Designing a Minibinder for an Isochorismatase-Like Protein

The target is an isochorismatase-like domain-containing protein from Lactobacillales, and the sequence used may be just one domain of it.

Target sequence: MNNELLLVIDIQTGTLAPIIGKDKLINNINALIDFFHEHNAPIIFVQQAGYGAISSKVNKTMDDFITKKSKPNAFTSQEFAQTIEKINRKSVVVTGLMSNACVQHTCKGALANGYSVTLISDAHDSVIKPLRKIYNDRLSKQGATTLTTEEYLARK

Its site spans helices and loops, mixing nonpolar side chains with polar and positively charged ones. The binder is a three-helix protein of 71 residues.

Starting binder: QEEELEELFAGLSEDDIELIMEAYFRLYARMEKRAEEAGDDDPEVYERVLERFNERMDEFLAEVLEALEKQ

This is the structural model for those sequences.
């Protein structure tokens, strides 16, 4: 855990509302959040403008980072870019909403900025369910490592 | 049905997927507004909006595919 940080992308009241099966998604994300808290590893909660508060269903604490963005790729946010650089970790573990939008674009942004990317294959989702599997496949071909929540936690 | 949707989306470009997502959110926003006008902020109302949207998903995707074929 010396080199890893967790991204929880756009898990907000407005983004979560239309998601079918959100309990499973939230359970997986919280397992990762709890694991990172246990290991004193950093977490950034990314908040998209216009979609409400970060959901109270995730296990965020006052010690976790919160950064705001207005575009899908979180690296376009100066606040996010400064925060992630200050944290100074080289491996990002990616979760959140939505598979085909902010999750995809931030994964690509992380790869372009020289980060190792682990996409947690069952901890992101979309309103159109096939898109989770499709973007697991596409992002893997573009250089992301994909692991389920269980696989990720078992390796540590 | 899920396998048919996976095959459909696997063949779509990024631009096509973005168009479909834009149309989805326009539809969802209209259904959400109708629920608000009924004076109901109940989470169960939002679940019904999702269920109704999913029931119409096949129609929506057929319309999008038809439009894309005419390009």
């Amino acid at each position: 855990m010396n080199n890893e940080l967790l991204l929880v992308i756009d898990i907000q009241t407005g983004t979560l509302a239309p998601i079918i099966g959100k309990d499973k998604l939230i359970n997986n994300i919280n397992a990762l959040i709890d694991f990172f808290h246990e290991h004193n590893a950093p977490i950034i909660f990314v908040q998209q403008a216009g979609y409400g508060a970060i959901s109270s269903k995730v296990n965020k604490t006052m010690d976790d980072f919160i950064t705001k963005k207005s575009k899908p790729n979180a690296f376009t946010s100066q606040e996010f870019a400064q925060t992630i650089e200050k944290i100074n970790r080289k491996s990002v573990v990616v979760t959140g909403l939505m598979s085909n939008a902010c999750v995809q674009h931030t994964c690509k942004g992380a790869l372009a900025n020289g980060y190792s990317v682990t996409l947690i294959s069952d901890a992101h989702d979309s309103v159109i369910k096939p898109l989770r599997k499709i973007y697991n496949d596409r992002l893997s071909k573009q250089g992301a490592t994909t692991l389920t929540t269980e696989e990720y936690l078992a390796r540590k | 049905q899920e396998e048919e949707l996976e095959e459909l989306f696997a063949g779509l470009s990024e631009d096509d997927i973005e168009l479909i997502m834009e149309a989805y959110f326009r539809l969802y926003a209209r259904m959400e507004k109708r629920a608000e006008e009924a004076g109901d902020d109940d989470p169960e109302v939002y679940e019904r909006v999702l269920e109704r949207f999913n029931e119409r998903m096949d129609e929506f995707l057929a319309e999008v595919l038809e439009a894309l074929e005419k390009q």

Nothing here is measured: every structure and outcome is a prediction. Each round compares a variant with the reference, the best design so far.

Round 1. Would mutating Phe25 to Met and Asn54 to Tyr be a step backward for this binder?

Result: No, a predicted step forward, and both mutations are kept. In helix 2, Met25 still meets target Val127 but gives up Met98, which binder Met21 picks up while losing target Ile128. In helix 3, Tyr54 lies against target Ile20, as Asn54 does. An aromatic ring may cover that nonpolar residue better, though neither mutation is tested alone.

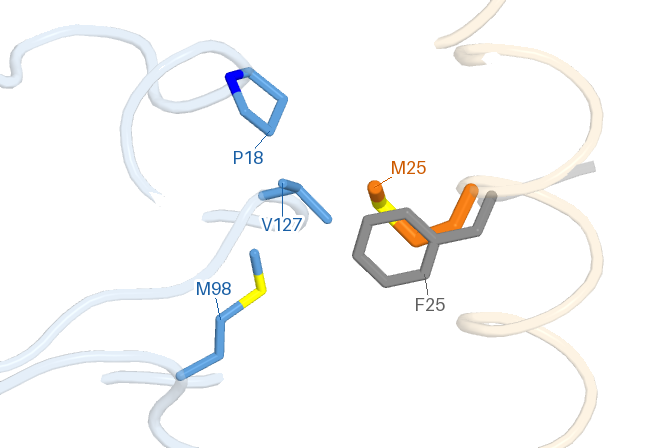
Phe25 to Met near target Pro18, Met98 and Val127, with the old side chain gray, the new one orange and target residues blue. The close-ups each come from a single predicted structure, whose polar contacts are dashed; only those that persist from model to model count as bonds in the text.

Round 2. Does changing Leu5 to Met and Tyr24 to Arg undermine what the reference does well?

Result: Yes, predicted binding suffers badly, so the reference stands. In the reference, Leu5 touches target Pro130 and Tyr24 covers target Val127 and Ile128. The variant has no reliable placement. Putting a charge against those nonpolar residues is a plausible cause, but Met5 may contribute.

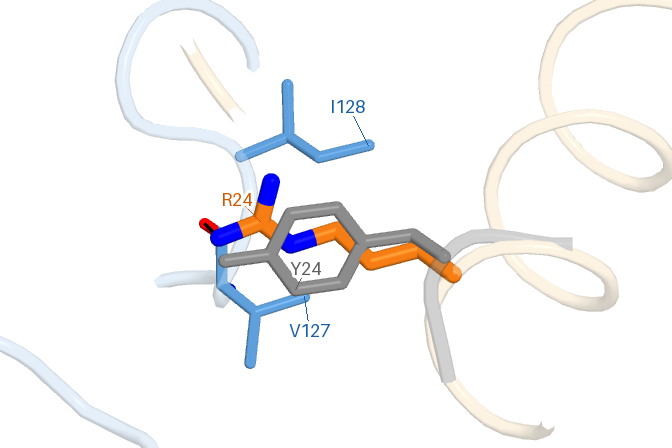
Tyr24 to Arg beside target Val127 and Ile128.

Round 3. Can Met21 to Tyr be regarded as beneficial for engaging the target?

Result: Yes, it is predicted to help and is carried forward. Tyr21 keeps methionine's contacts with target Met98 and Val127 and adds Asn100, which binder Val17's predecessor position, here Ile17, no longer touches. A broad ring with a polar tip seems to suit this partly nonpolar, partly polar patch.

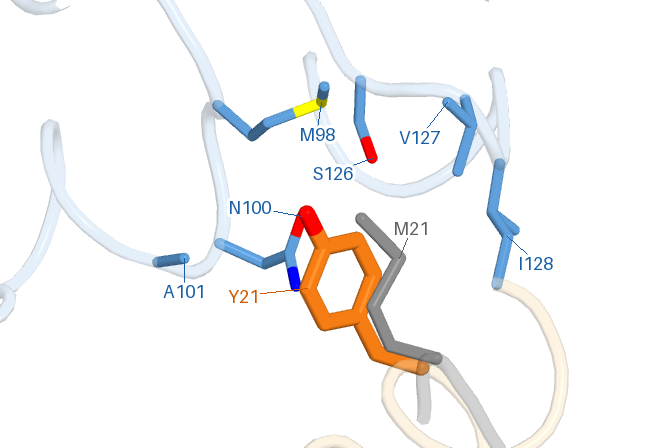
Met21 to Tyr among target Met98, Asn100, Ala101 and Val127.

Round 4. Where does a variant with Ala10 to Val, Ile20 to Ala, Tyr28 to Phe and Tyr54 to Leu stand?

Result: Far behind the reference in predicted binding, so it is dropped. Val10 loses alanine's backbone hydrogen bond to target Arg138. Leu54 touches target Pro18 but lacks tyrosine's hydrogen bond to that backbone and its contact with target Ile20. Phe28 still meets target Pro18, and binder position 20 still only grazes target Ile128. The binder shifts, with helix 1 leaving target Pro130. The lost hydrogen bonds may explain part of the decline.

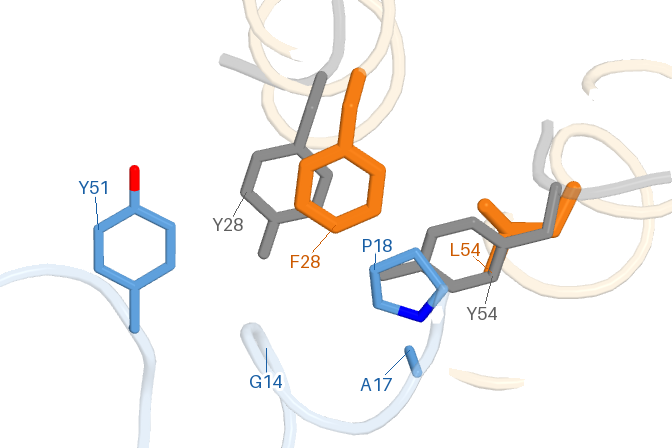
Tyr54 to Leu and Tyr28 to Phe near target Ala17, Pro18 and Tyr51, with the old binder overlaid on the new pose.

Round 5. What would you anticipate from Phe9 to Leu and Ile17 to Val?

Result: A predicted improvement, and both are adopted. Phe9 reaches target Ile128, Pro130, Leu131, Ile134 and Arg138, whereas Leu9 keeps only Pro130. Val17 preserves the contacts with target Leu131 and Tyr135. Meanwhile, binder Glu6 gains a salt bridge to target Lys133, and both it and Ala10 now touch target Ile134. Smaller side chains may let helix 1 settle more snugly.

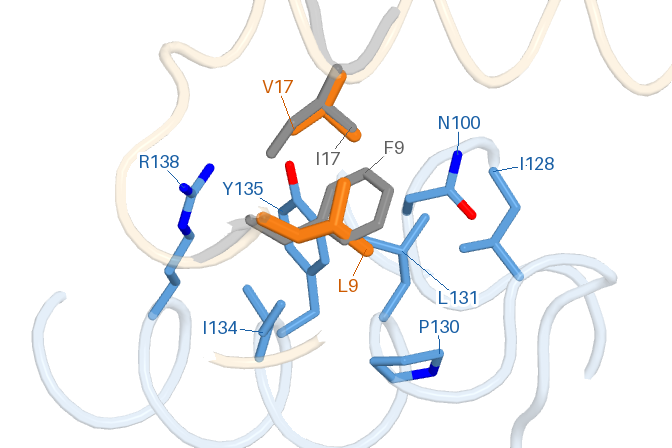
Phe9 to Leu and Ile17 to Val near target Pro130, Leu131, Ile134 and Tyr135.

Round 6. Is binding gained or reduced with Glu14 to Gln, Tyr21 to Phe and Tyr28 to His?

Result: Greatly reduced in the prediction, and the reference stays. Gln14 keeps target Tyr135 and finds the Asn100 backbone, but loses the salt bridge to Arg138 and the hydrogen bond to Gln104. Phe21 and His28 retain their predecessors' partners, while binder Tyr54 loses its hydrogen bond to target Pro18. The missing negative charge is a likely culprit, though it is not isolated.

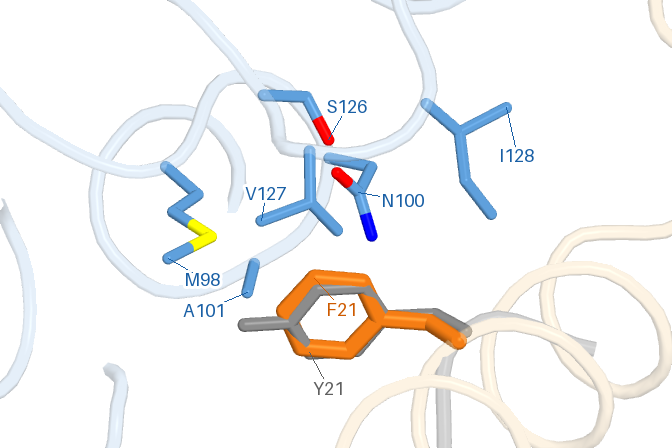
Tyr21 to Phe beside target Met98, Asn100, Ala101 and Val127.

Round 7. Would Glu6 to His, Ala35 to Met, Tyr46 to Phe and Leu68 to Met set the binder back?

Result: No, the model puts it a step ahead, and all four stay. His6 keeps glutamate's contacts with target Pro130, Lys133 and Ile134 without the salt bridge, which therefore looks dispensable. Phe46 newly brushes target Ala17, and positions 35 and 68 remain off the interface. The contacts do not clearly explain the gain.

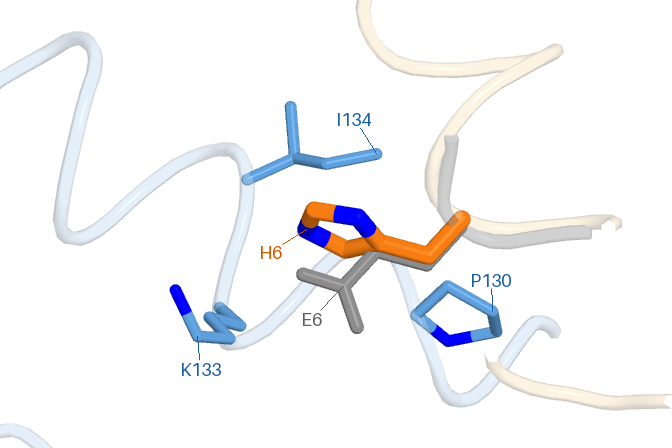
Glu6 to His beside target Pro130, Lys133 and Ile134.

Round 8. Do His6 to Leu, Met25 to Phe and Leu50 to Val undermine the reference?

Result: Yes, modelled binding falls steeply, and they are discarded. Leu6 holds target Pro130 and Lys133 but loses Ile134. Phe25 trades target Pro18 and Val127 for Tyr51, and the shorter Val50 keeps target Ile20 but loses Pro18. Thinner coverage of these nonpolar residues may account for the drop.

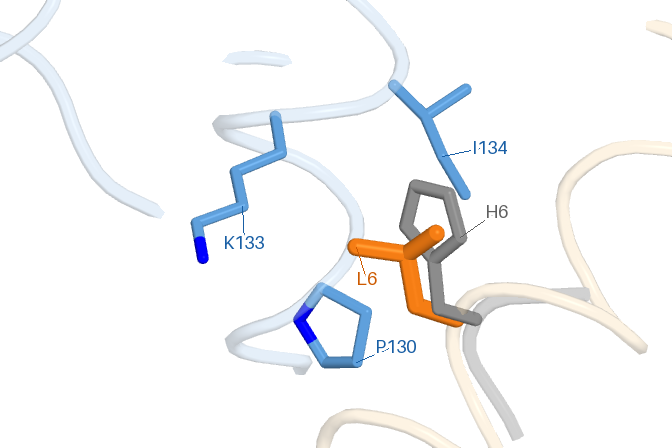
His6 to Leu beside target Pro130, Lys133 and Ile134.

Round 9. Are Leu9 to Phe, Ala10 to Ser, Ser13 to Thr and Glu51 to Asp beneficial?

Result: No, the set is predicted to be very detrimental and is rejected. In the reference, Leu9 meets target Pro130, Ala10 meets target Ile134 and Arg138, Ser13 grazes that arginine, and Glu51 touches target Ile20. The variant cannot be placed with confidence. Crowding along helix 1 is possible, but earlier designs accommodate Phe9, so the cause is unclear.

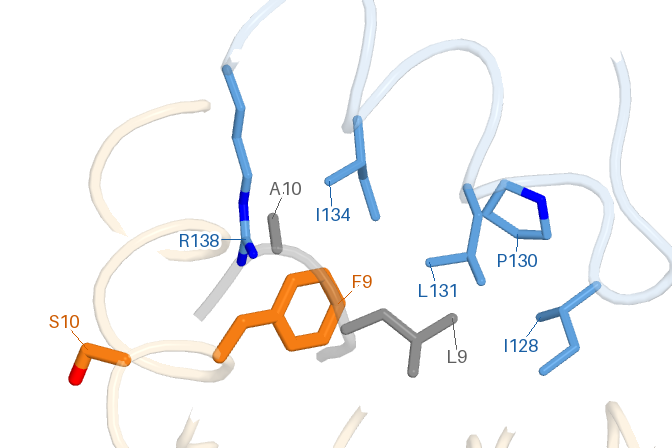
Leu9 to Phe and Ala10 to Ser near target Pro130, Ile134 and Arg138, overlaid on the earlier pose.

Round 10. Where does the Glu7 to Arg variant stand relative to the reference?

Result: About level in predicted binding, so Glu7 remains. Neither side chain has a lasting contact with the target, which probably explains why reversing the charge matters so little.

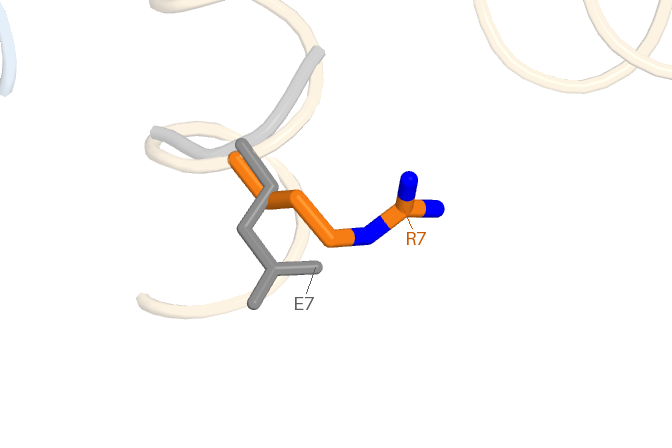
Glu7 to Arg, with no target residue near enough to show.

Round 11. If you tried Glu18 to Ala, Asp58 to Val and Ala62 to Ile, what would you expect?

Result: A computed improvement, making this the new reference. None of these positions holds a steady contact before or after. Binder Tyr54, however, moves its hydrogen bond from the backbone of target Pro18 to that of Lys129 and leaves Val127, while binder Glu51 leaves target Ile20. The benefit may be indirect, through how helix 3 sits.

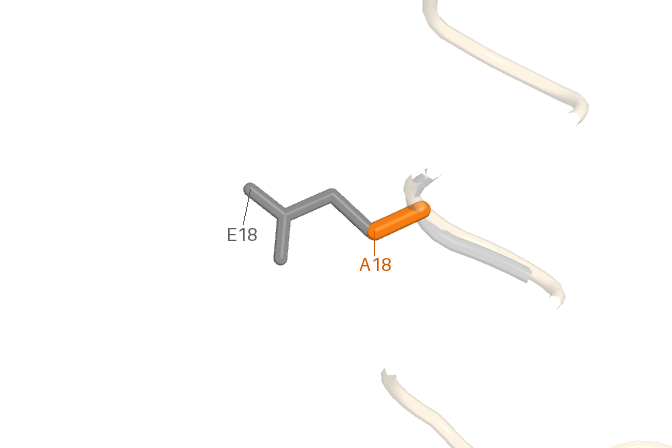
Glu18 to Ala, with no target residue in range.

Round 12. Is binding gained or lost with Asp42 to Glu and Glu59 to Val?

Result: Predicted binding drops sharply, and neither is kept. Asp42, in a loop, and Glu59, in helix 3, have no regular target partners, yet the variant finds no dependable binding position. The contacts do not explain this.

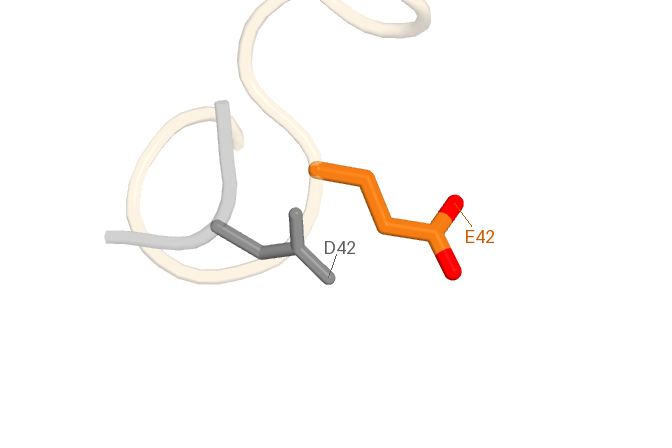
Asp42 to Glu, overlaid on the earlier pose, with no target residue nearby.

Round 13. Would Arg30 to Ala, Asp41 to Thr and Glu47 to Asp be a step backward?

Result: No, the prediction is more like standing still, and the reference is retained. All three positions lack persistent target contacts in both designs, consistent with the small effect.

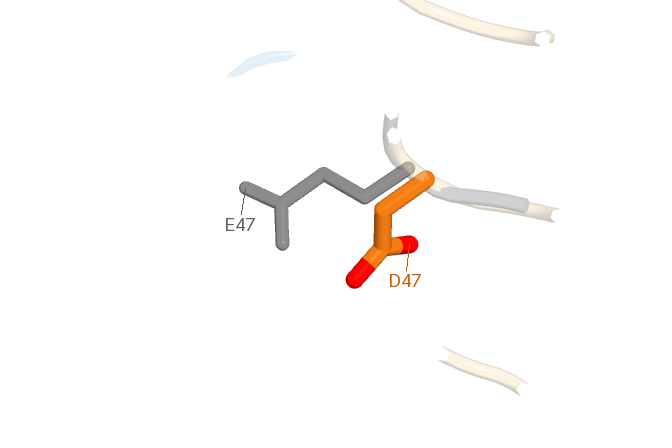
Glu47 to Asp, with no target residue close enough to draw.

Round 14. Do Glu2 to Arg, Tyr24 to Glu, Phe46 to Leu and Leu50 to Asn undercut the reference?

Result: Yes, severely in the model, so they are set aside. In the reference, Glu2 touches target Pro130, Tyr24 covers target Val127 and Ile128, Phe46 brushes target Ala17, and Leu50 meets target Pro18 and Ile20. The variant's placement is uncertain. Glu24 and Asn50 would bring polar groups against nonpolar surfaces, probably a poor match.

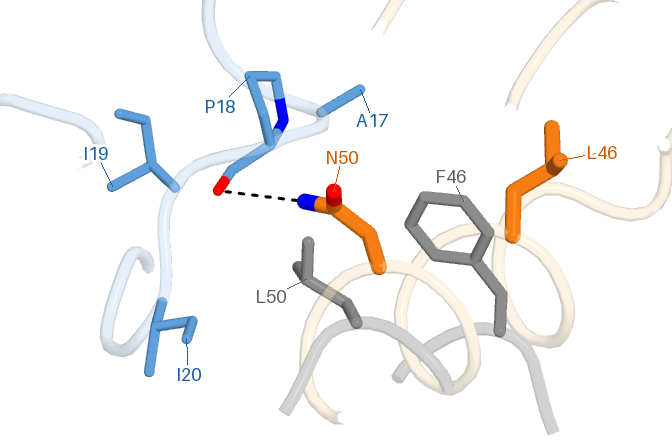
Leu50 to Asn and Phe46 to Leu near target Ala17, Pro18, Ile19 and Ile20.

Round 15. Can Glu55 to Ala be counted as beneficial?

Result: No, it is predicted to be inconsequential and is not adopted. Although next to binder Tyr54, position 55 does not steadily engage the target with either side chain.

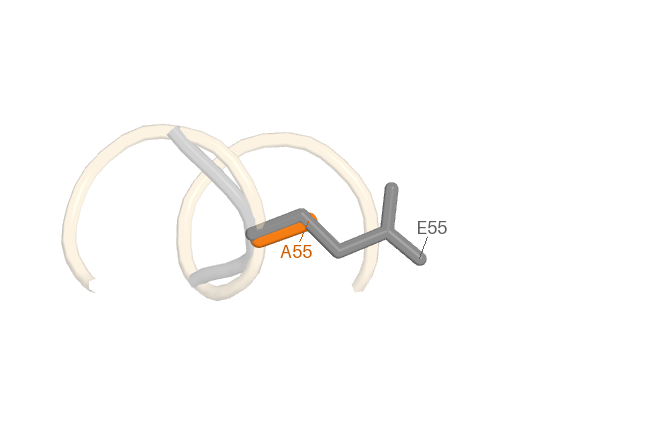
Glu55 to Ala, with no target residue in range.

Round 16. Where do Glu14 to Trp and Tyr24 to Phe leave the binder?

Result: Far behind in modelled binding, and the reference holds. No trustworthy placement emerges. Tryptophan is bulky and cannot reproduce Glu14's salt bridge to target Arg138, and it may also disrupt the hydrogen bonds to Gln104 and Tyr135. Phe24 keeps a ring for target Val127 and Ile128, but losing the hydroxyl could matter too.

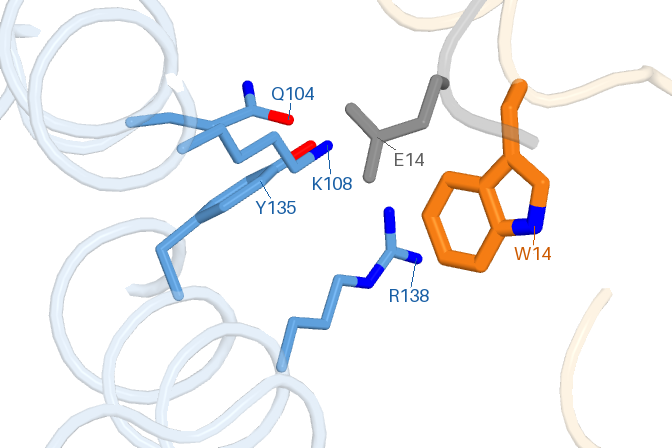
Glu14 to Trp near target Gln104, Lys108, Tyr135 and Arg138, overlaid on the earlier pose.

Round 17. What outcome would you anticipate from Leu12 to Tyr and Tyr24 to His?

Result: A large predicted decline, so both are dropped. The variant's position on the target is unresolved. Tyr12 might distort the loop where Leu12's backbone hydrogen-bonds to target Arg138, while the smaller, more polar His24 might cover target Val127 and Ile128 poorly.

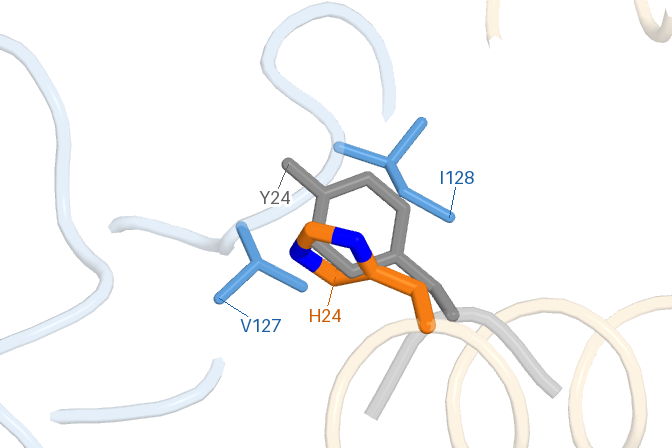
Tyr24 to His beside target Val127 and Ile128, overlaid on the earlier pose.

Round 18. Is binding gained or reduced with Asp16 to Gln and Glu32 to Ala?

Result: Neither; predicted binding is essentially unchanged, and the reference stays. These helix 2 positions have no stable target contact before or after, so their charges seem to contribute little.

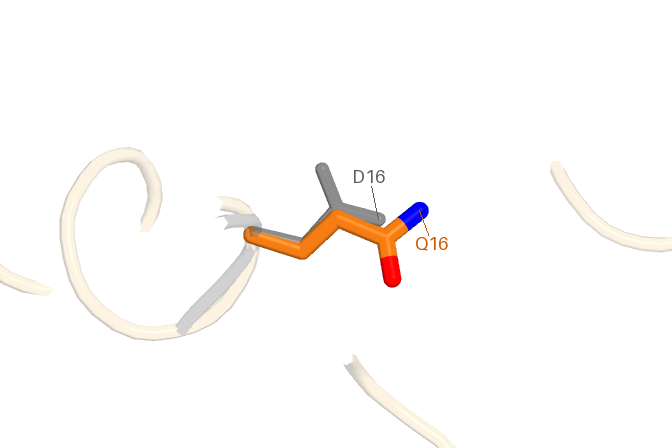
Asp16 to Gln, with no target residue near enough to show.

The best design overall comes from round 11. It is predicted to bind far better than the starting binder, with a confidently modelled interface.

Final binder: QEEELHELLAGLSEDDVALIYEAYMRLYARMEKRMEEAGDDDPEVFERVLERFYERMVEFLIEVLEAMEKQ

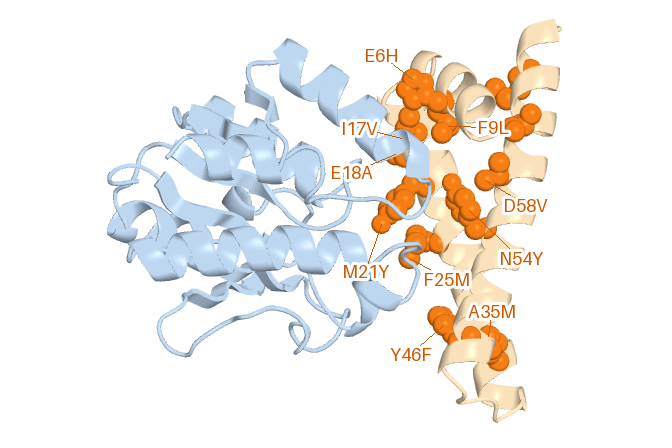
The final complex, with the target pale blue, the binder pale orange and side chains that differ from the start as orange spheres.

What does this target want from a binder? The predictions favor aromatic and nonpolar cover over its Met98 and Val127 region, supplied by binder Tyr21, Tyr24 and Met25. Only Tyr21 is a gain shown in isolation. Every variant replacing Tyr24 fares far worse, though each carries other mutations.

Along target Pro130 to Tyr135, the predictions favor histidine at binder position 6 and modest nonpolar side chains: Leu5, Leu9, Ala10 and Val17. Target Arg138 is best met by negatively charged Glu14, which also hydrogen-bonds to target Gln104 and Tyr135, and by the backbones of binder Ala10 and Leu12. Binder Tyr28, Leu50 and Tyr54 cover the target's Pro18 and Ile20 loop, with Tyr54 also hydrogen-bonding to the backbone of target Lys129.

The predictions argue against removing the charge at binder position 14, placing charged or small polar residues at 24, or shrinking 50 and 54. Changes away from the interface are often neutral, but some help and others do great harm, so they cannot be assumed safe.